The target is an Arm DNA-binding domain-containing protein from Campylobacter, possibly just one domain of it, and the binder is a nanobody.

Target sequence: MASFANDLALKKFTLKNKNREWVKDDGVKFLYVLAYKTQKETTKTFYFKYQESDEKRTTKQIRLGKYPSITLAEARAKALELERLRDRGEDLQLATAK

Starting nanobody: QVQLQESGGGLVQAGGSLTLSCAVSGLTFSLYAMGWFRQAPGKEREFVAAINDGNGRTYYTDSVKGRFTISRDNAKNTVFLQMNSLKPEDTAVYYCAADLLRISPSQLREDRFLYWGQGTQVTVSS

Modelled complex:
Amino acid sequence: MASFANDLALKKFTLKNKNREWVKDDGVKFLYVLAYKTQKETTKTFYFKYQESDEKRTTKQIRLGKYPSITLAEARAKALELERLRDRGEDLQLATAK
Amino acid sequence: QVQLQESGGGLVQAGGSLTLSCAVSGLTFSLYAMGWFRQAPGKEREFVAAINDGNGRTYYTDSVKGRFTISRDNAKNTVFLQMNSLKPEDTAVYYCAADLLRISPSQLREDRFLYWGQGTQVTVSS
Repeated sequence: MASFANDLALKKFTLKNKNREWVKDDGVKFLYVLAYKTQKETTKTFYFKYQESDEKRTTKQIRLGKYPSITLAEARAKALELERLRDRGEDLQLATAK
Repeated sequence: QVQLQESGGGLVQAGGSLTLSCAVSGLTFSLYAMGWFRQAPGKEREFVAAINDGNGRTYYTDSVKGRFTISRDNAKNTVFLQMNSLKPEDTAVYYCAADLLRISPSQLREDRFLYWGQGTQVTVSS
């Protein structure tokens, strides 16, 4: 899986022969970017991705917002907040109700 | 435990003013957009006002623009709604809500908000 270490690397990331790609943040464990090619440009959307502690280990994802309207620093802070809430047993499913 | 607690509701005559407060605990408050919603008897809950995290940008439903002001104090983990020039149609239960996602005009719906208070009654008599 492709990854990025900082804002410059994220800003410069482009898709080559793909229409979409997940890119992992090196800085925050559960933070990912979905890069998606439109007719005009590549969009980059931050997601918090985690596995539920159920028997099926279901993967869940929470959309945090589009780069650069949400900065990398803001996305990292929000992902850490979600990690803290999850560690305390808070129900993140209410957070993702559409 | 996440908790949002509204206060400041009550009975007021038309043309009067009230300030609602919502104290928030169990969250890193500065990361959350905050909003006020209201529900009048027999109606669906509707958006009133919101204030984003970070840049502090504010949004209002058209019927309250110029009369209501949303503000926040991150040091006190509190969001406020100053309500001036109150009208009988402002009568409702007012709810405080928090959302981790950046709010835009297309996302001023109740299903976008994570956490909710219990509500405070505002009654405006004519």

Residues are numbered sequentially along each chain, not by an antibody scheme. All structures and binding changes here come from a computer model, not from experiment.

The starting design sits against a helical stretch of the target and its neighbouring strand and loops. In the binder's CDR1, T28 and Y32 hydrogen-bond to target E81, L31 rests on A77 and E81, and G26 makes a backbone hydrogen bond to R88. In CDR2, D53 forms a salt bridge with target K78. From CDR3, L100 lies against target K78, E81 and L82, L101 meets L64, R102 pairs with E74, and L114 covers L94 and A95. Each mutant is built on the current lead, the best design so far, and compared with it.

## Mutant 1: L27I

What does L27I, a change of side-chain branching in CDR1, do?

Prediction: Computed binding is essentially unchanged. Binder L27 only grazes target E81 and L85, and isoleucine grazes just E81. With so little contact, the target probably has little means of telling these similar hydrophobic residues apart. The starting design remains the current lead.

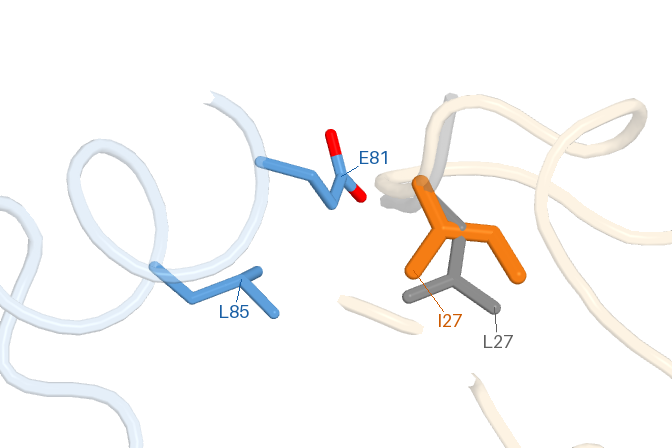
L27I beside target E81 and L85, with the old side chain gray, the new one orange and the target's residues blue. These views use one predicted model apiece and draw its polar contacts as dashes; the text goes by what most predictions agree on, which may be fewer bonds.

## Mutant 2: L101Y

How does the design respond to an aromatic ring in CDR3, through L101Y?

Prediction: The modelled interface improves. Leucine meets only target L64, whereas tyrosine spreads across R63, L64 and G65, and binder L100 now reaches L64 too. A broad, flat ring plausibly suits this strand, where glycine has no side chain to obstruct it. Y101 is carried forward.

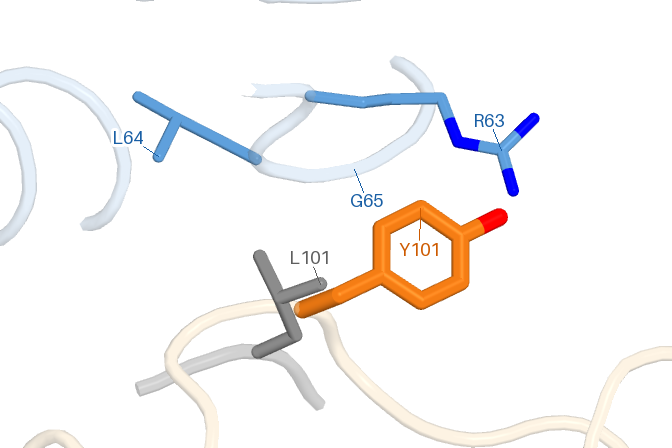
L101Y with target R63, L64 and G65.

## Mutant 3: L114Y

What happens with the same swap later in CDR3, L114Y?

Prediction: Computed binding goes down. In the current lead, binder L114 rests on target Q93. Tyrosine instead lies against L94 and hydrogen-bonds to the backbone of D91. Elsewhere, binder V2 loses its contact with target E90, L27 with L85, and L100 with L64. Accommodating the larger ring may cost more than its hydrogen bond returns. L114 stays.

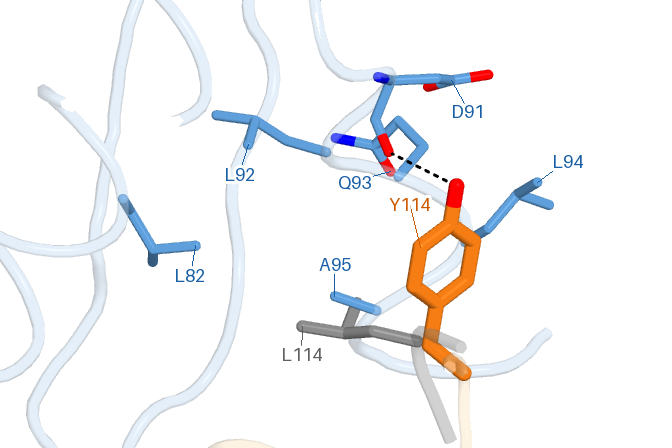
L114Y with target L82 and the loop from D91 to A95.

## Mutant 4: G26E and L114Y

How does L114Y fare together with G26E in CDR1?

Prediction: The pair is disfavored by the calculation. Binder E26 keeps glycine's backbone hydrogen bond to target R88, adds another to R84, and forms a salt bridge with R88. Y114 goes beyond leucine's contact with Q93, hydrogen-bonding along the target backbone from D91 to L94. Yet binder V2 and L100 again lose their contacts with target E90 and L64. Since L114Y is unfavorable alone, it is the likelier cause. Neither mutation is kept here.

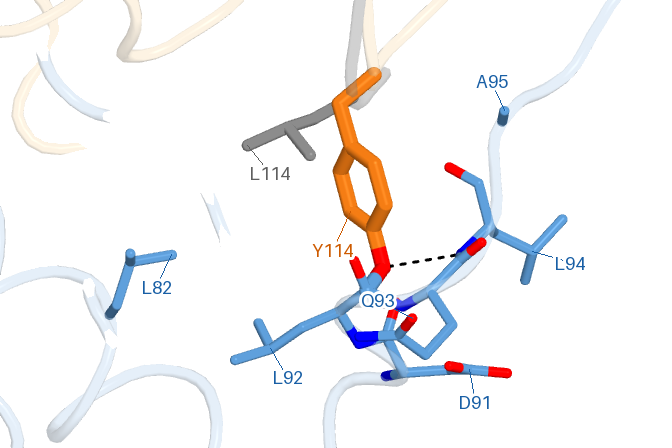
The L114Y mutation of this pair, with target L82 and D91 to A95.

## Mutant 5: L100P and P105S

What follows when CDR3 gains one proline and gives up another, through L100P and P105S?

Prediction: The modelled interaction gets stronger. Like leucine, binder P100 touches target L64 and L82 and makes a backbone hydrogen bond to K78, though it no longer presses against K78 and E81. Position 105 has no lasting target contact as either residue. Binder V2 gains a backbone hydrogen bond to target E90, while L27 leaves L85. Proline restricts the backbone, so moving it may shape the loop more suitably, but neither mutation can be credited alone. Both join the current lead.

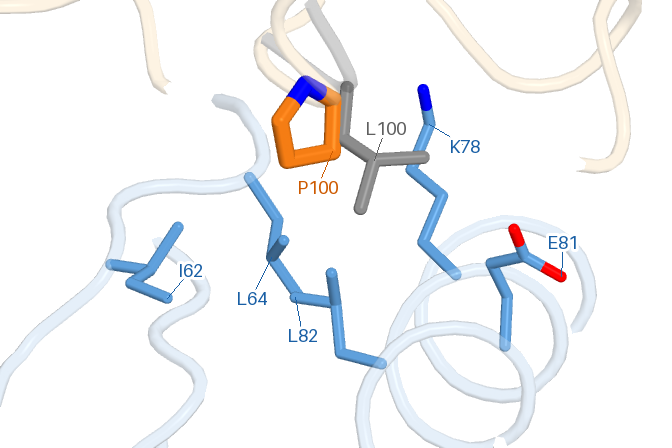
L100P with target I62, L64, K78, E81 and L82.

## Mutant 6: G26W and R102E

What is the effect of G26W in CDR1 combined with the charge reversal R102E in CDR3?

Prediction: Computed binding goes down sharply, and the model finds no reliable placement for the nanobody. In the current lead, binder R102 forms a salt bridge with target E74 and hydrogen-bonds to the backbones of L64 and S69. Glutamate would face E74 with a like charge. Tryptophan also adds bulk where G26 approaches target R88. Either could be responsible, and both are dropped.

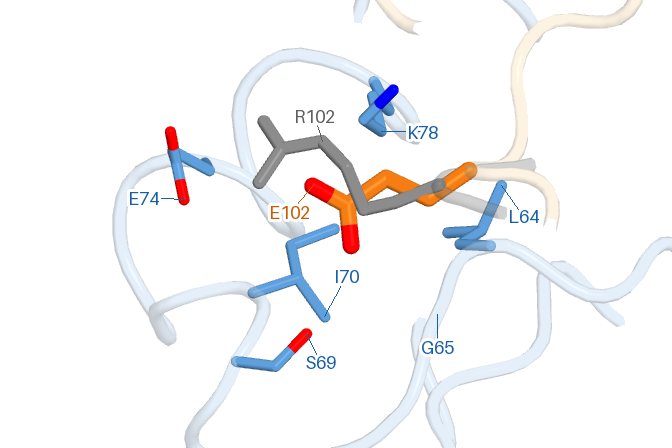
R102E laid onto the earlier design's pose, with target L64, S69, I70 and E74.

## Mutant 7: P100L and Y101Q

What if P100L restores the original leucine while Y101Q changes its neighbour?

Prediction: The modelled interface deteriorates. Binder L100 regains its packing against target K78 and E81 but loses proline's contact with L64. Q101 touches only R63, where tyrosine also covers L64 and G65. Binder Q1 and V2 lose backbone hydrogen bonds to target E90 as well. Uncovering hydrophobic L64 is a plausible cost, shared between the two mutations. P100 and Y101 stay.

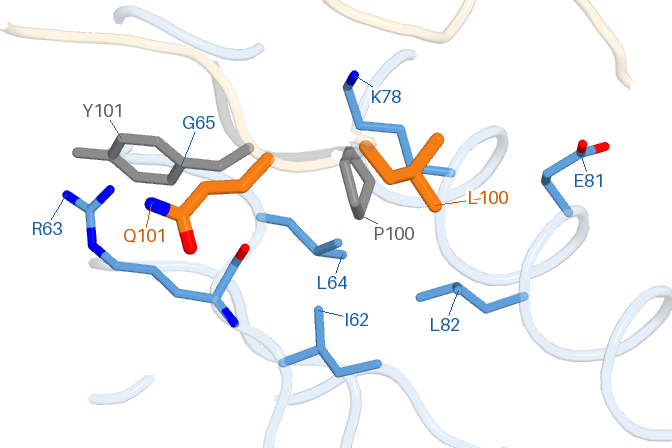
P100L and Y101Q with target I62 to G65, K78, E81 and L82.

## Mutant 8: L31A and L114I

How do two changes that stay nonpolar, L31A in CDR1 and L114I in CDR3, turn out?

Prediction: They are strongly disfavored by the calculation, which yields no trustworthy pose. Binder L31 lies across target A77 and E81, and alanine would remove most of that cover. L114, which rests on target I62 in the current lead, would branch closer to the backbone as isoleucine. Shape may matter at either site, but the effects cannot be separated. Both leucines remain.

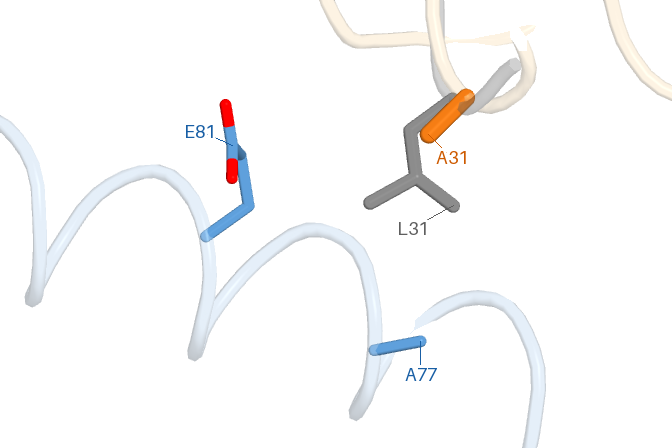
L31A laid onto the earlier design's pose, with target A77 and E81.

## Mutant 9: L114Y

What does L114Y do now that the current lead carries P100 and S105?

Prediction: The modelled interaction gets much weaker. Tyrosine keeps leucine's contact with target I62, also touches Q93, and hydrogen-bonds to the backbones of Q61 and L94. These contacts do not explain the decline. As with the earlier L114Y mutants, extra hydrogen bonds do not add up to a better predicted interface, and leucine is retained.

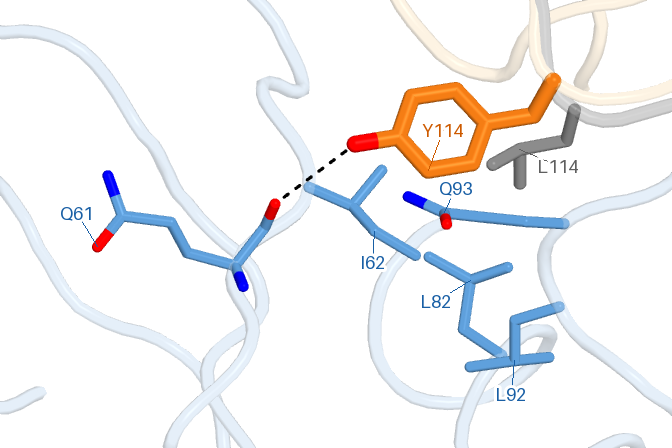
L114Y with target Q61, I62, L82, L92 and Q93.

## Mutant 10: G26E and D111P

What comes of pairing G26E in CDR1 with D111P in CDR3?

Prediction: Computed binding goes up. Binder E26 preserves the backbone hydrogen bond to target R88 and adds a salt bridge with it. D111 has no persistent target contact, and proline only brushes A95 and T96. Binder L27 regains target L85, while Q1 loses its backbone hydrogen bond to E90. The charge pairing is an appealing explanation, but proline may also help by stiffening CDR3, and neither mutation is tested alone. Both are carried forward.

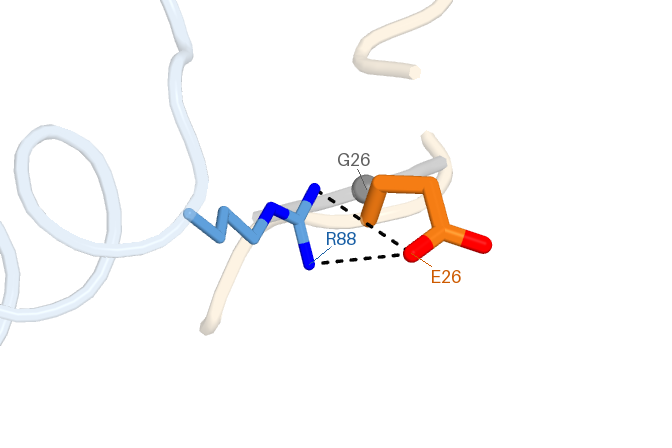
G26E with target R88.

## Mutant 11: P100F and L114R

How does the interface take two larger side chains in CDR3, P100F and L114R?

Prediction: The modelled interface deteriorates markedly. Binder F100 keeps proline's contacts with target K78 and L82 but trades L64 for L85, and Y101 also loses L64. R114 still touches target I62 and extends to L92 and L94, hydrogen-bonding to the L92 backbone. Losing cover on L64 and placing a charge among hydrophobic residues could both hurt. The current lead stands.

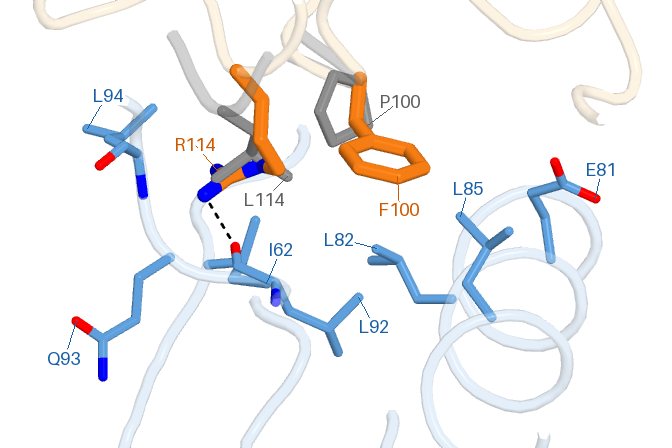
P100F and L114R with target I62, L82, L85, L92 and L94.

## Mutant 12: D53Y and P100Q

What results from D53Y in CDR2 together with P100Q in CDR3?

Prediction: Computed binding falls steeply, with no dependable docked structure. Tyrosine cannot reproduce the salt bridge between binder D53 and target K78. Glutamine would put a flexible, polar side chain where P100 meets target L64 and L82. Both are plausible penalties, with unknown shares, and neither mutation is kept.

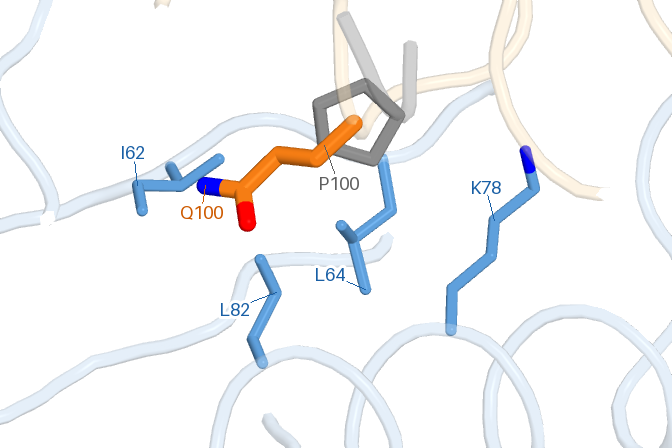
P100Q laid onto the earlier design's pose, with target I62, L64, K78 and L82.

## Mutant 13: Y32N

What does the single CDR1 mutation Y32N do?

Prediction: The modelled interaction becomes far weaker, and the nanobody's position is left uncertain. Binder Y32 both lies against target E81 and hydrogen-bonds to it. Asparagine can form hydrogen bonds too, but probably lacks the reach and flat surface to do both jobs. Y32 stays.

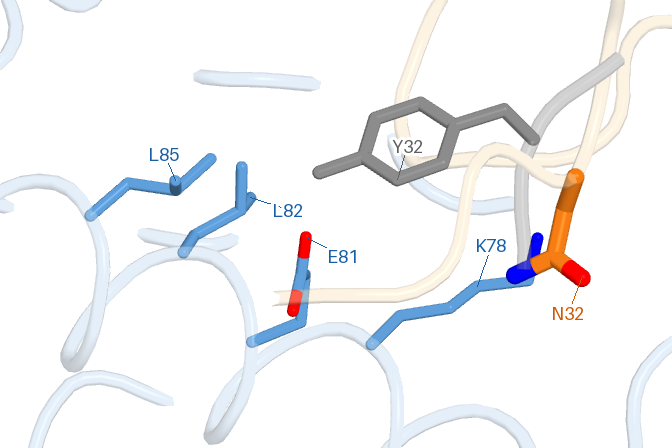
Y32N laid onto the earlier design's pose, with target K78, E81, L82 and L85.

## Mutant 14: T28S

How does T28S, which removes a methyl group in CDR1, fare?

Prediction: It is heavily disfavored by the calculation, and no convincing pose emerges. Binder T28 hydrogen-bonds to target E81 through both backbone and side chain. Serine keeps the hydroxyl, so these contacts do not readily explain so large an effect. Threonine's branching may hold the hydroxyl or the loop in position. T28 is retained.

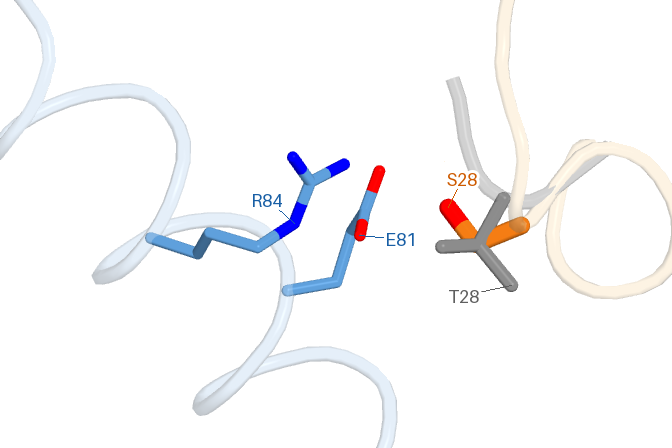
T28S laid onto the earlier design's pose, with target E81 and R84.

## Mutant 15: R102L and P111V

What happens when R102L and P111V put branched hydrophobic residues into CDR3?

Prediction: Computed binding drops substantially, and the nanobody shifts on the target. Binder L102 makes no lasting contact, forfeiting arginine's salt bridge with target E74 and its hydrogen bonds to L64 and S69. V111 skims target A95, much as proline does. Losing arginine's contacts seems the likelier cause, though valine may also alter the loop. Both mutations are discarded.

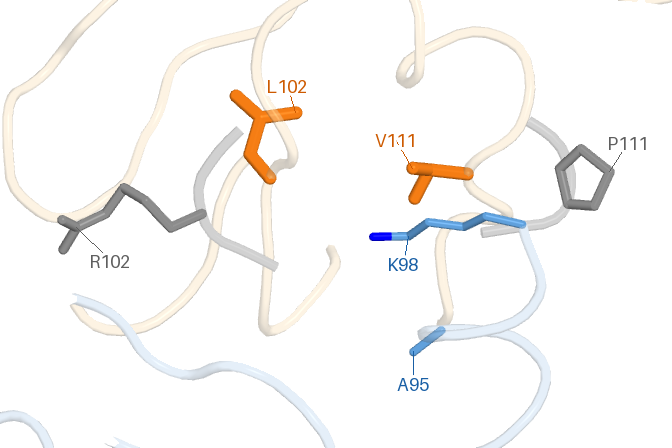
R102L and P111V, with the old binder laid onto the new pose and target A95 and K98 drawn.

## Mutant 16: Y101N and P111T

What about two small polar residues in CDR3, from Y101N and P111T?

Prediction: The modelled interface deteriorates severely, leaving no credible pose. Binder Y101 covers target R63, L64 and G65, and in the current lead also hydrogen-bonds to R63. Asparagine is probably too short to span that strand. P111 has only a glancing contact with target A95 and T96, but threonine could loosen the loop. The current lead is unchanged.

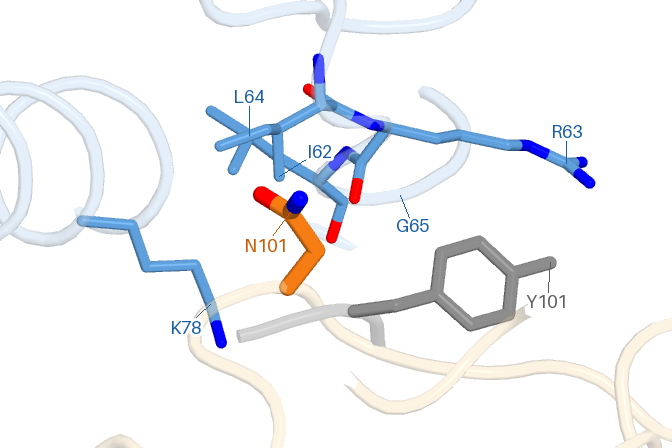
Y101N laid onto the earlier design's pose, with target I62 to G65 and K78.

## Mutant 17: P100Y and L114H

How do the aromatic rings of P100Y and L114H sit in CDR3?

Prediction: The modelled interaction gets much weaker, and the model cannot settle on a placement. Tyrosine may crowd the spot where binder P100 meets target L64 and L82, while histidine is more polar than the L114 that rests on target I62. The individual effects are unresolved, and neither mutation is kept.

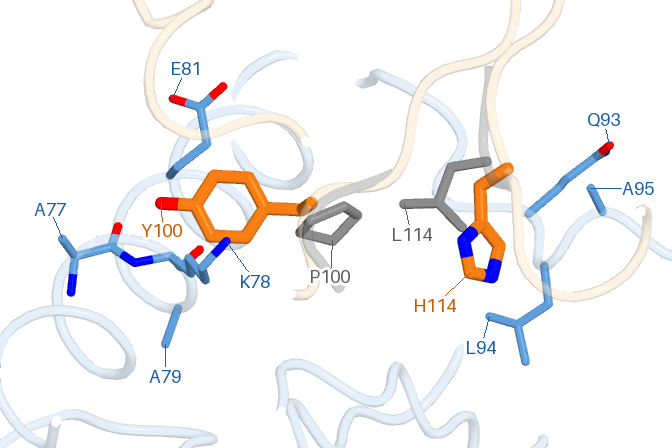
P100Y and L114H laid onto the earlier design's pose, with target A77 to A79, E81 and Q93 to A95.

## The final design

The best design overall is mutant 10, carrying G26E, L100P, L101Y, P105S and D111P. Its computed binding is far stronger than the starting design's, and its interface is predicted with confidence.

Final nanobody: QVQLQESGGGLVQAGGSLTLSCAVSELTFSLYAMGWFRQAPGKEREFVAAINDGNGRTYYTDSVKGRFTISRDNAKNTVFLQMNSLKPEDTAVYYCAADPYRISSSQLREPRFLYWGQGTQVTVSS

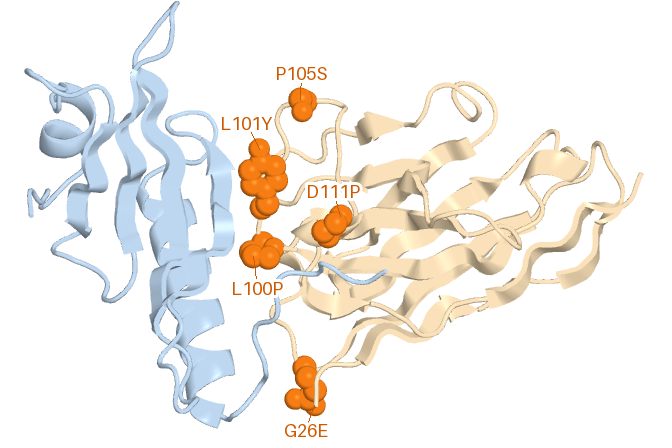
The final complex, with the target pale blue, the binder pale orange and the side chains that differ from the start as orange spheres.

## What this target wants

Along the target's helix, the predictions favor binder T28 and Y32 hydrogen-bonding to E81; shrinking either one alone is very costly. On the target's strand, they favor a broad aromatic side chain at binder position 101, where tyrosine covers R63 to G65 and gives the only improvement traced to a single mutation.

The favored design also answers target charges with opposite ones: binder E26 for R88, D53 for K78 and R102 for E74. It places compact P100 against target L64 and L82, L31 against A77 and E81, and L114 against I62. Support for most of these choices, and for S105 and P111, comes from paired mutations and is less certain.

The calculation disfavors tyrosine at binder position 114, despite its added hydrogen bonds. It also disfavors the combinations that put aromatic or polar residues at 100, replace the ring at 101 with an amide, or remove the charged partners of target E74 and K78.